Side-chain requirements for a minibinder against a bacterial bS18 acetyltransferase

This site on the bacterial [ribosomal protein bS18]-alanine N-acetyltransferase sets exposed aromatic and aliphatic side chains among numerous carboxylates. A binder must cover the nonpolar surface while accommodating the charges around it, here with 71 residues and an interface built from two helices and their connecting loop. All structures and binding effects described are model predictions, and none should be taken as an experimental finding.

The target sequence is MSAPPFRLRPATLDDVPSLAALEASAMTGAWSEREIADEAQSTLARLVLAEDLSGAVLGYALGWEVAGETQILRVAVGAAHRRQGLGRALLEALCASCGGGEALLEVRASNLPAITLYERAGFVITGRREGYYRDGEAALLMSRQAPTP

The starting binder sequence is MSQREKVEKSLKGLKEELDKVEKDPEFYGSIKIRRIAELMIRLEKELGTPEAERQMKEIRERFDRLIKRKQ

Structure prediction before any mutation:
Amino acid sequence: MSAPPFRLRPATLDDVPSLAALEASAMTGAWSEREIADEAQSTLARLVLAEDLSGAVLGYALGWEVAGETQILRVAVGAAHRRQGLGRALLEALCASCGGGEALLEVRASNLPAITLYERAGFVITGRREGYYRDGEAALLMSRQAPTP
Amino acid sequence: MSQREKVEKSLKGLKEELDKVEKDPEFYGSIKIRRIAELMIRLEKELGTPEAERQMKEIRERFDRLIKRKQ
Repeated sequence: MSAPPFRLRPATLDDVPSLAALEASAMTGAWSEREIADEAQSTLARLVLAEDLSGAVLGYALGWEVAGETQILRVAVGAAHRRQGLGRALLEALCASCGGGEALLEVRASNLPAITLYERAGFVITGRREGYYRDGEAALLMSRQAPTP
Repeated sequence: MSQREKVEKSLKGLKEELDKVEKDPEFYGSIKIRRIAELMIRLEKELGTPEAERQMKEIRERFDRLIKRKQ
């Protein structure tokens, strides 16, 4: 079984409007164009996207590279393209862009699909923060150790 | 890039994040503040030189002032 054709590439600021459109159509609590642009401009930022052969954006991942670690800030996949391995592919490309070291994230405790994705990728829950999000929802803290050489 | 160079780049990025929140505190909420704090914690374990330690001390002083202003 093969996934639909797509490719991964680094995103640039020119991609931000397309990323914002994806967010608005696919995500609860969507990031605004301003929020995406702000993170994409950071010295810490690593940003990868998945696109189909026509150049349409299917998903993206954004994180901070911190002294060899990846702090994952966002993984977004279009609703029509979920369960096709894009989330995992984006996650791994982001981590590779940061050197493949330890990876860390926070995720809404209610976001079971994302938690499942991360657990299958080798992340484990390391903690919980109550009242983390504006609506009062808790975050789960998750991490994945660097692979041994 | 050496670990020292990675730490230096990350300290630069941390200063940038502080600059953003200081310049536009209404736009940036508590999640950004918590991420900055977590970044400080992760980098503090990796500093490795007196210069990086001095920079982190300055960053911590800036962060403490920022937190007091947002209260």

Each variant is made from and compared with the current lead, initially the starting binder. Substitutions always refer to the binder.

The first variant combines p.Glu16Leu and p.Ile31Met. Glu16, in helix 1, hydrogen-bonds to the target's Thr43, while Ile31, in helix 2, rests against the target's Tyr132 and Tyr133. Following these substitutions, the predicted complex is about equally stable, and the lead is unchanged. Leu16 only grazes Thr43 and Met31 finds no lasting partner, suggesting that neither original contact is essential.

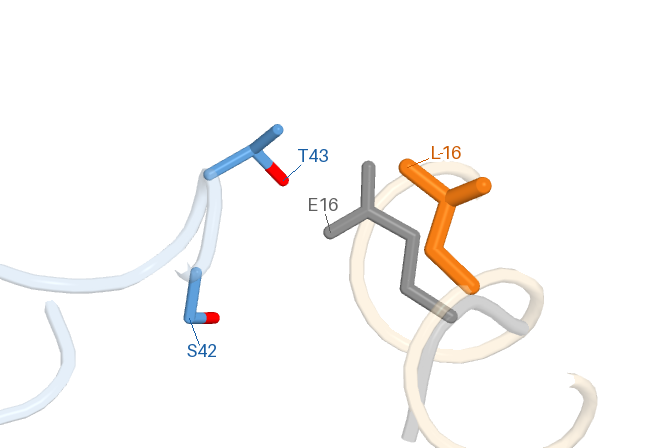
The p.Glu16Leu site near the target's Ser42 and Thr43, with the old side chain gray, the new one orange and target residues blue. Throughout, dashed lines are the polar contacts of just the one model drawn; the description keeps to bonds found in a majority of the models.

Next, p.Glu16Arg, p.Glu17Asp and p.Arg42Asn alter both helices. Glu16 bonds to the target's Thr43; Glu17 bonds to its Ser42 and lies against Trp64; Arg42 pairs with its Glu69 and Glu102 and covers Leu104. Predicted binding is greatly diminished. No reliable bound arrangement emerges, so contacts cannot explain the result, although losing the arginine's salt bridges may contribute.

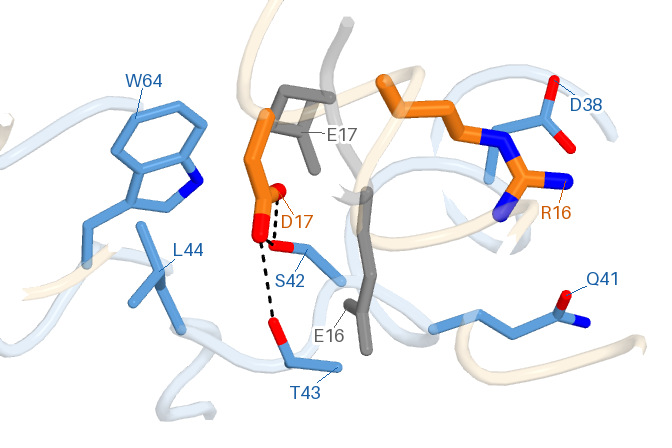
The p.Glu17Asp and p.Glu16Arg sites with the target's Asp38, Ser42, Thr43 and Trp64.

In another variant, p.Glu17Asp accompanies p.Leu14Met and p.Leu39Met. Besides Glu17, these replace Leu14, which brushes the target's Leu44, and Leu39, which covers its Trp64 and Val66. The computed strength of binding shrinks sharply. Met39 keeps both partners, Met14 has none, and Asp17 still meets Trp64 but loses the bond to Ser42. A shorter acid may suit this position poorly, though the methionines could also be responsible.

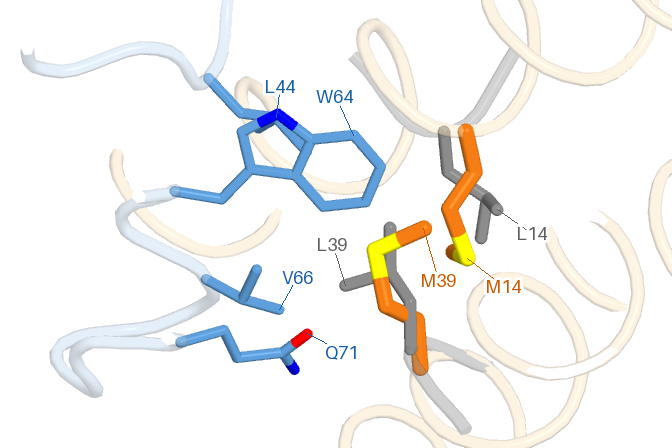
The p.Leu39Met and p.Leu14Met sites with the target's Leu44, Trp64 and Val66.

The pair p.Lys12Ala and p.Tyr28Phe changes a lysine that skims the target's Thr43 and a loop tyrosine that both leans on and hydrogen-bonds to the target's Asp38. The modelled complex is less stable. Ala12 makes no persistent contact, and Phe28 stays against Asp38 without the hydrogen bond. The missing hydroxyl is a plausible cause, although its effect is not isolated.

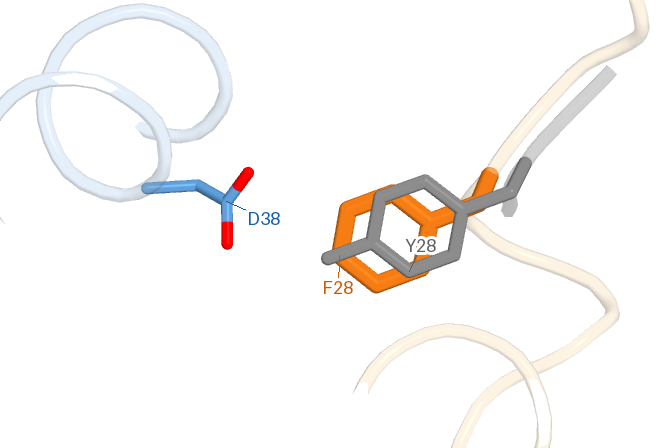
The p.Tyr28Phe site beside the target's Asp38.

With p.Gln3Arg, p.Lys20Asn and p.Phe27Tyr, the residues replaced are Gln3, marginally touching the target's Ala67; Lys20, salt-bridged to its Asp38; and Phe27, lying against its Arg34. Predicted binding is much diminished. Tyr27 retains its contact, but Arg3 and Asn20 have no stable partners, and the binder's Tyr28 no longer rests on Asp38. Removing a positive charge beside this carboxylate may loosen the neighboring loop.

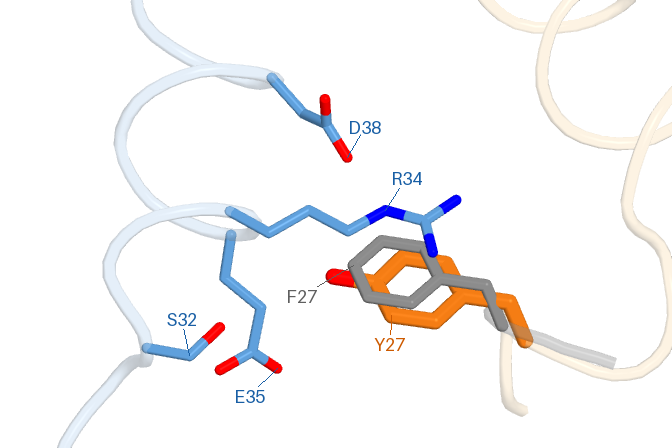
The p.Phe27Tyr site with the target's Arg34, Glu35 and Asp38.

The substitutions p.Val7Lys and p.Lys12Arg affect helix 1 residues that scarcely reach the target's Ala67 and Thr43, respectively. The expected strength of binding persists, and the lead stays. Lys7 remains peripheral and Arg12 makes no steady contact. The salt bridge from the binder's Glu38 to the target's Arg129 also disappears, hinting that it is dispensable.

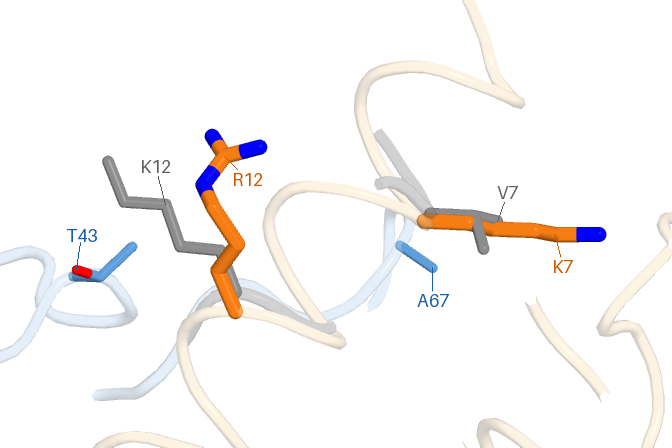
The p.Val7Lys and p.Lys12Arg sites near the target's Ala67 and Thr43.

Another variant carries p.Val7Gly, p.Arg35Leu and p.Arg42Tyr. Val7 is peripheral, whereas Arg35 lies across the target's Trp64 and Leu73 and pairs with Glu106, and Arg42 pairs with the target's Glu69 and Glu102. The predicted complex is far less stable. Leu35 keeps the nonpolar contacts and Tyr42 meets the target's Val66 and Glu69, but the salt bridges are gone. Packing probably cannot replace charge pairing here, and glycine may also weaken helix 1.

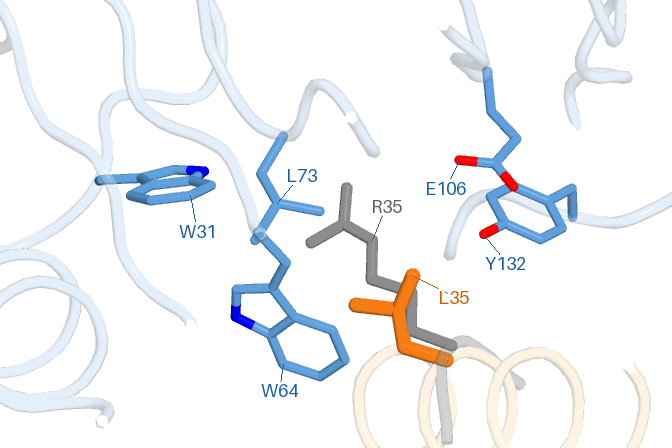
The p.Arg35Leu site with the target's Trp64, Leu73 and Glu106.

The combination p.Lys6Arg, p.Glu17Leu and p.Glu38Asn replaces Lys6, against the target's Ala67; Glu17, which contacts its Ser42 and Trp64 but sits near the like-charged Glu39; and Glu38, paired with its Arg129. Computed binding is enhanced, and this variant becomes the current lead. Arg6 stays on Ala67, Asn38 lightly touches the target's Gln71, and Leu17 nestles against its Leu44 and Trp64. Exchanging a repelled charge for hydrophobic contact is an attractive explanation, though all three substitutions may contribute.

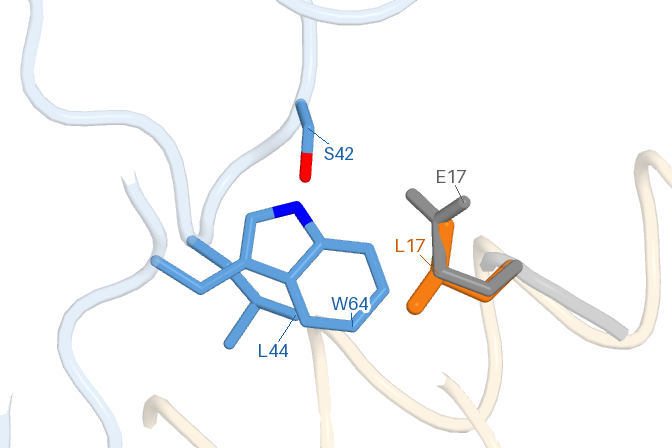
The p.Glu17Leu site with the target's Ser42, Leu44 and Trp64.

On this background, p.Gln3Arg, p.Gly13Ala and p.Leu17Glu change Gln3, now bonded to the backbone of the target's Ala67; Gly13, just reaching its Thr43 and Leu44; and Leu17, on its Leu44 and Trp64. The predicted strength of binding shrinks markedly. Arg3 loses the bond, Ala13 meets Leu44, and Glu17 lies close to the target's Asp38 and Glu39. Renewed repulsion would fit a preference for leucine at position 17, without proving it.

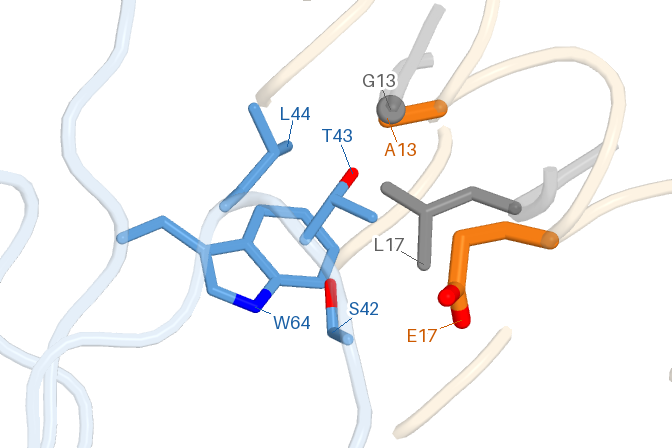
The p.Leu17Glu and p.Gly13Ala sites with the target's Thr43, Leu44 and Trp64.

The pair p.Lys9Arg and p.Leu39Phe replaces Lys9, which touches the target's Thr43 near the like-charged Arg46, and Leu39, on the target's Trp64 and Val66. The modelled complex is about equally stable, and neither substitution is carried forward. Phe39 additionally reaches the target's Leu44, while Arg9 leaves Thr43 but remains near Arg46, and the binder's Leu43 loses Val66. Gains and losses may cancel.

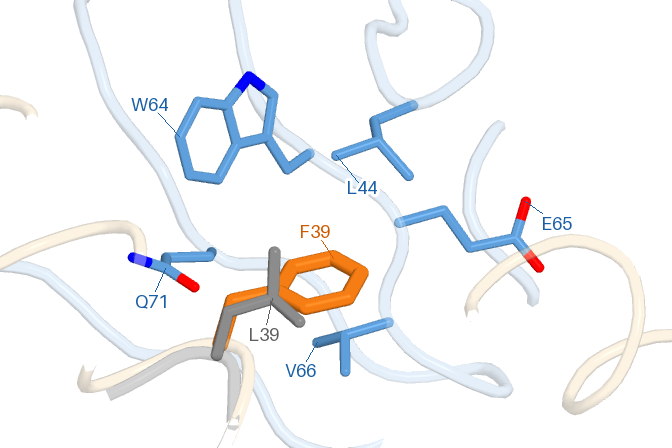
The p.Leu39Phe site with the target's Leu44, Trp64 and Val66.

In the p.Lys9Ile and p.Tyr28Leu variant, the original residues contact the target's Thr43 and Asp38, respectively. Predicted binding is strongly diminished. Ile9 hardly reaches Thr43 and Leu28 disengages. The binder's Lys20 also loses its salt bridge to Asp38, and its Phe27 leaves the target's Arg34 and Glu35. As with the earlier phenylalanine, the result suggests that Tyr28 helps secure this region.

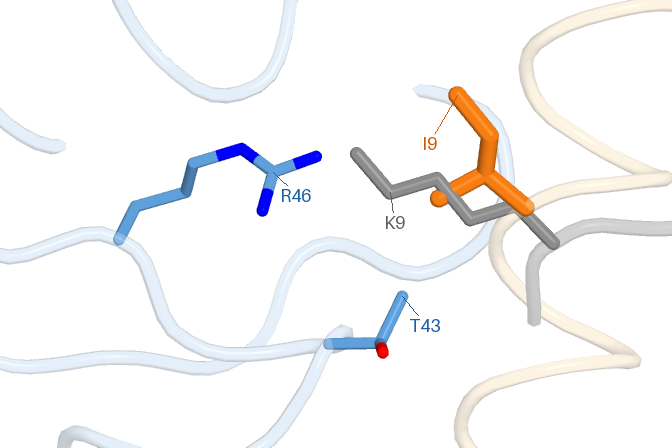
The p.Lys9Ile site near the target's Thr43 and Arg46.

Next come p.Arg6His, p.Lys9Gln and p.Phe27Gln. Arg6 rests on the target's Ala67, Lys9 on its Thr43, and Phe27 across its Arg34, Glu35 and Asp38. The computed strength of binding shrinks substantially. His6 gains a hydrogen bond to the target's Glu65, but Gln9 and Gln27 make only glancing contacts, and the binder's Asp24 loses its salt bridge to the target's Arg34. Losing the aromatic ring may unseat the loop.

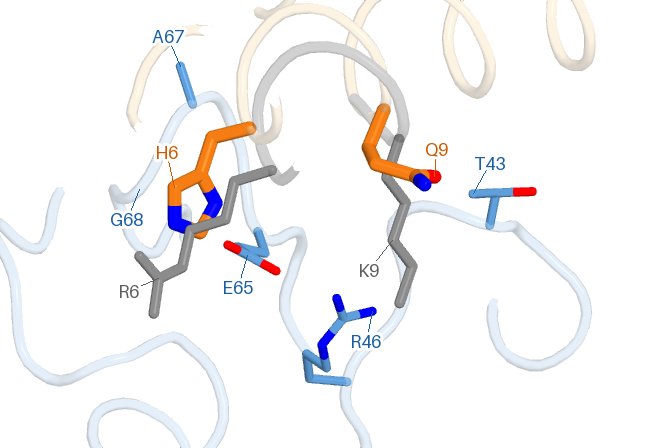
The p.Arg6His and p.Lys9Gln sites with the target's Thr43, Arg46, Glu65 and Ala67.

The substitutions p.Asp24Gln and p.Arg42Ile replace charged residues: Asp24 pairs with the target's Arg34, and Arg42 with its Glu69 and Glu102. The predicted complex is less stable. Gln24 only brushes Arg34, and Ile42 settles on the target's Val66. Lost charge pairing at either position could account for the decline.

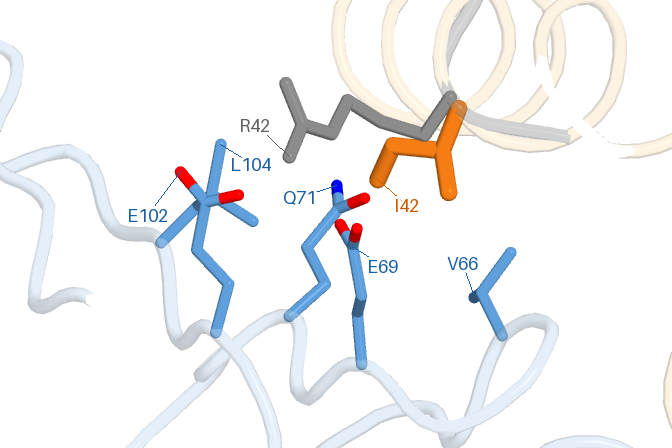
The p.Arg42Ile site with the target's Val66, Glu69, Glu102 and Leu104.

Another variant joins p.Leu39Phe to p.Glu46His. Leu39 covers the target's Trp64 and Val66, while Glu46 touches its Ala67 near the like-charged Glu69. Modelled binding is enhanced, making this the current lead. Phe39 again extends to the target's Leu44, the binder's Ile36 gains contact with Trp64, and His46 hydrogen-bonds to Glu69. Replacing repulsion with a hydrogen bond probably helps. Because Phe39 gave no net gain alongside Arg9, its own share remains uncertain.

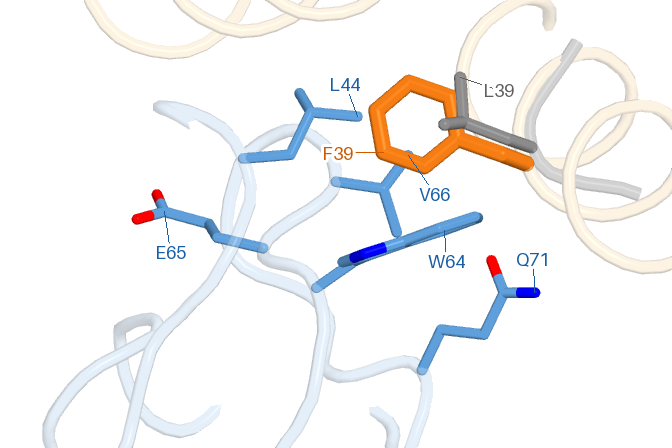
The p.Leu39Phe site among the target's Leu44, Trp64, Glu65 and Val66.

From this lead, p.Arg6Val and p.Leu43Met replace Arg6, which now pairs with the target's Glu65 as well as touching Ala67, and Leu43, on the target's Val66. The expected strength of binding shrinks. Val6 and Met43 retain the nonpolar contacts, but the salt bridge is absent and the binder's Ile36 leaves the target's Trp64. The missing charge is a possible cause.

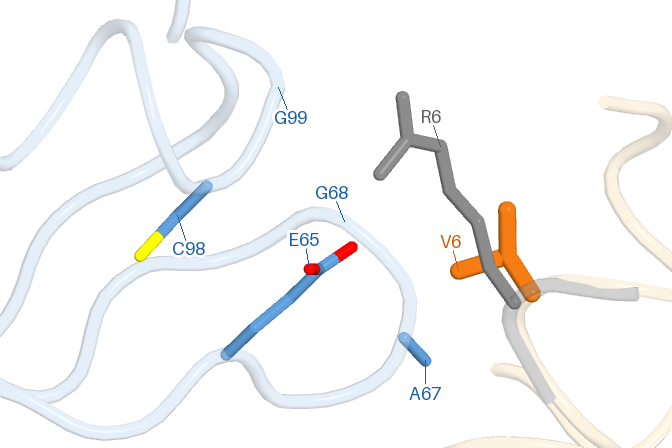
The p.Arg6Val site with the target's Glu65, Ala67 and Gly68.

The combination p.Arg6Glu, p.Phe27Tyr and p.Leu43Gln alters the same partners of the target's Glu65 and Val66, along with the ring lying over its Arg34, Glu35 and Asp38. The predicted complex is far less stable. No dependable binding geometry is obtained, so any explanation is tentative: Glu6 could repel Glu65, and polar Gln43 may suit Val66 poorly.

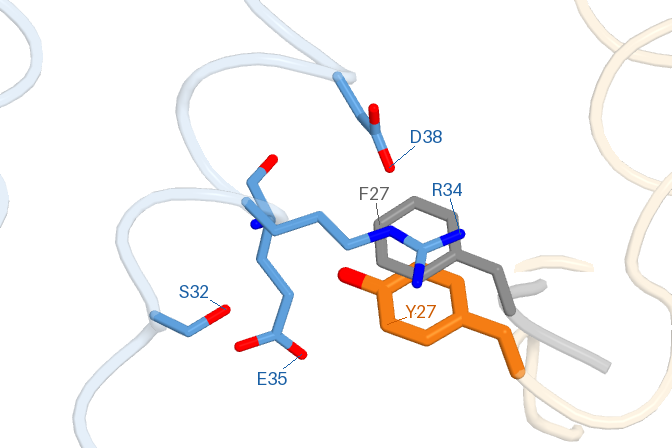
The p.Phe27Tyr site near the target's Ser32, Arg34, Glu35 and Asp38.

The best design overall carries p.Lys6Arg, p.Glu17Leu, p.Glu38Asn, p.Leu39Phe and p.Glu46His. It is predicted to bind far better than the starting binder, with a confidently modelled interface.

Its sequence is MSQRERVEKSLKGLKELLDKVEKDPEFYGSIKIRRIANFMIRLEKHLGTPEAERQMKEIRERFDRLIKRKQ

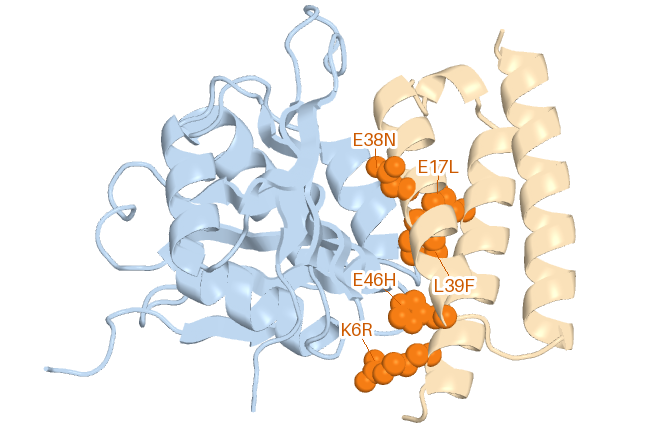
The final complex, with the target pale blue, the binder pale orange and side chains that differ from the start as orange spheres.

The predictions favor a hydrophobic center surrounded by partners for the target's charges, although individual preferences are inferred from combined substitutions. Binder Leu17, Ile36, Phe39 and Leu43 cover the patch formed by the target's Leu44, Trp64 and Val66. Binder Arg6, Arg35 and Arg42 pair with the target's Glu65, Glu106 and Glu69/Glu102, respectively, and His46 adds a hydrogen bond to Glu69. Around the binder's loop, Lys20 and Tyr28 engage the target's Asp38, while Asp24 and Phe27 hold its Arg34. Positions 12, 16 and 31 appear more tolerant. The predictions disfavor acids at positions 6, 17 and 46, uncharged replacements for the salt-bridging arginines or Lys20, and changes to the loop's aromatic residues.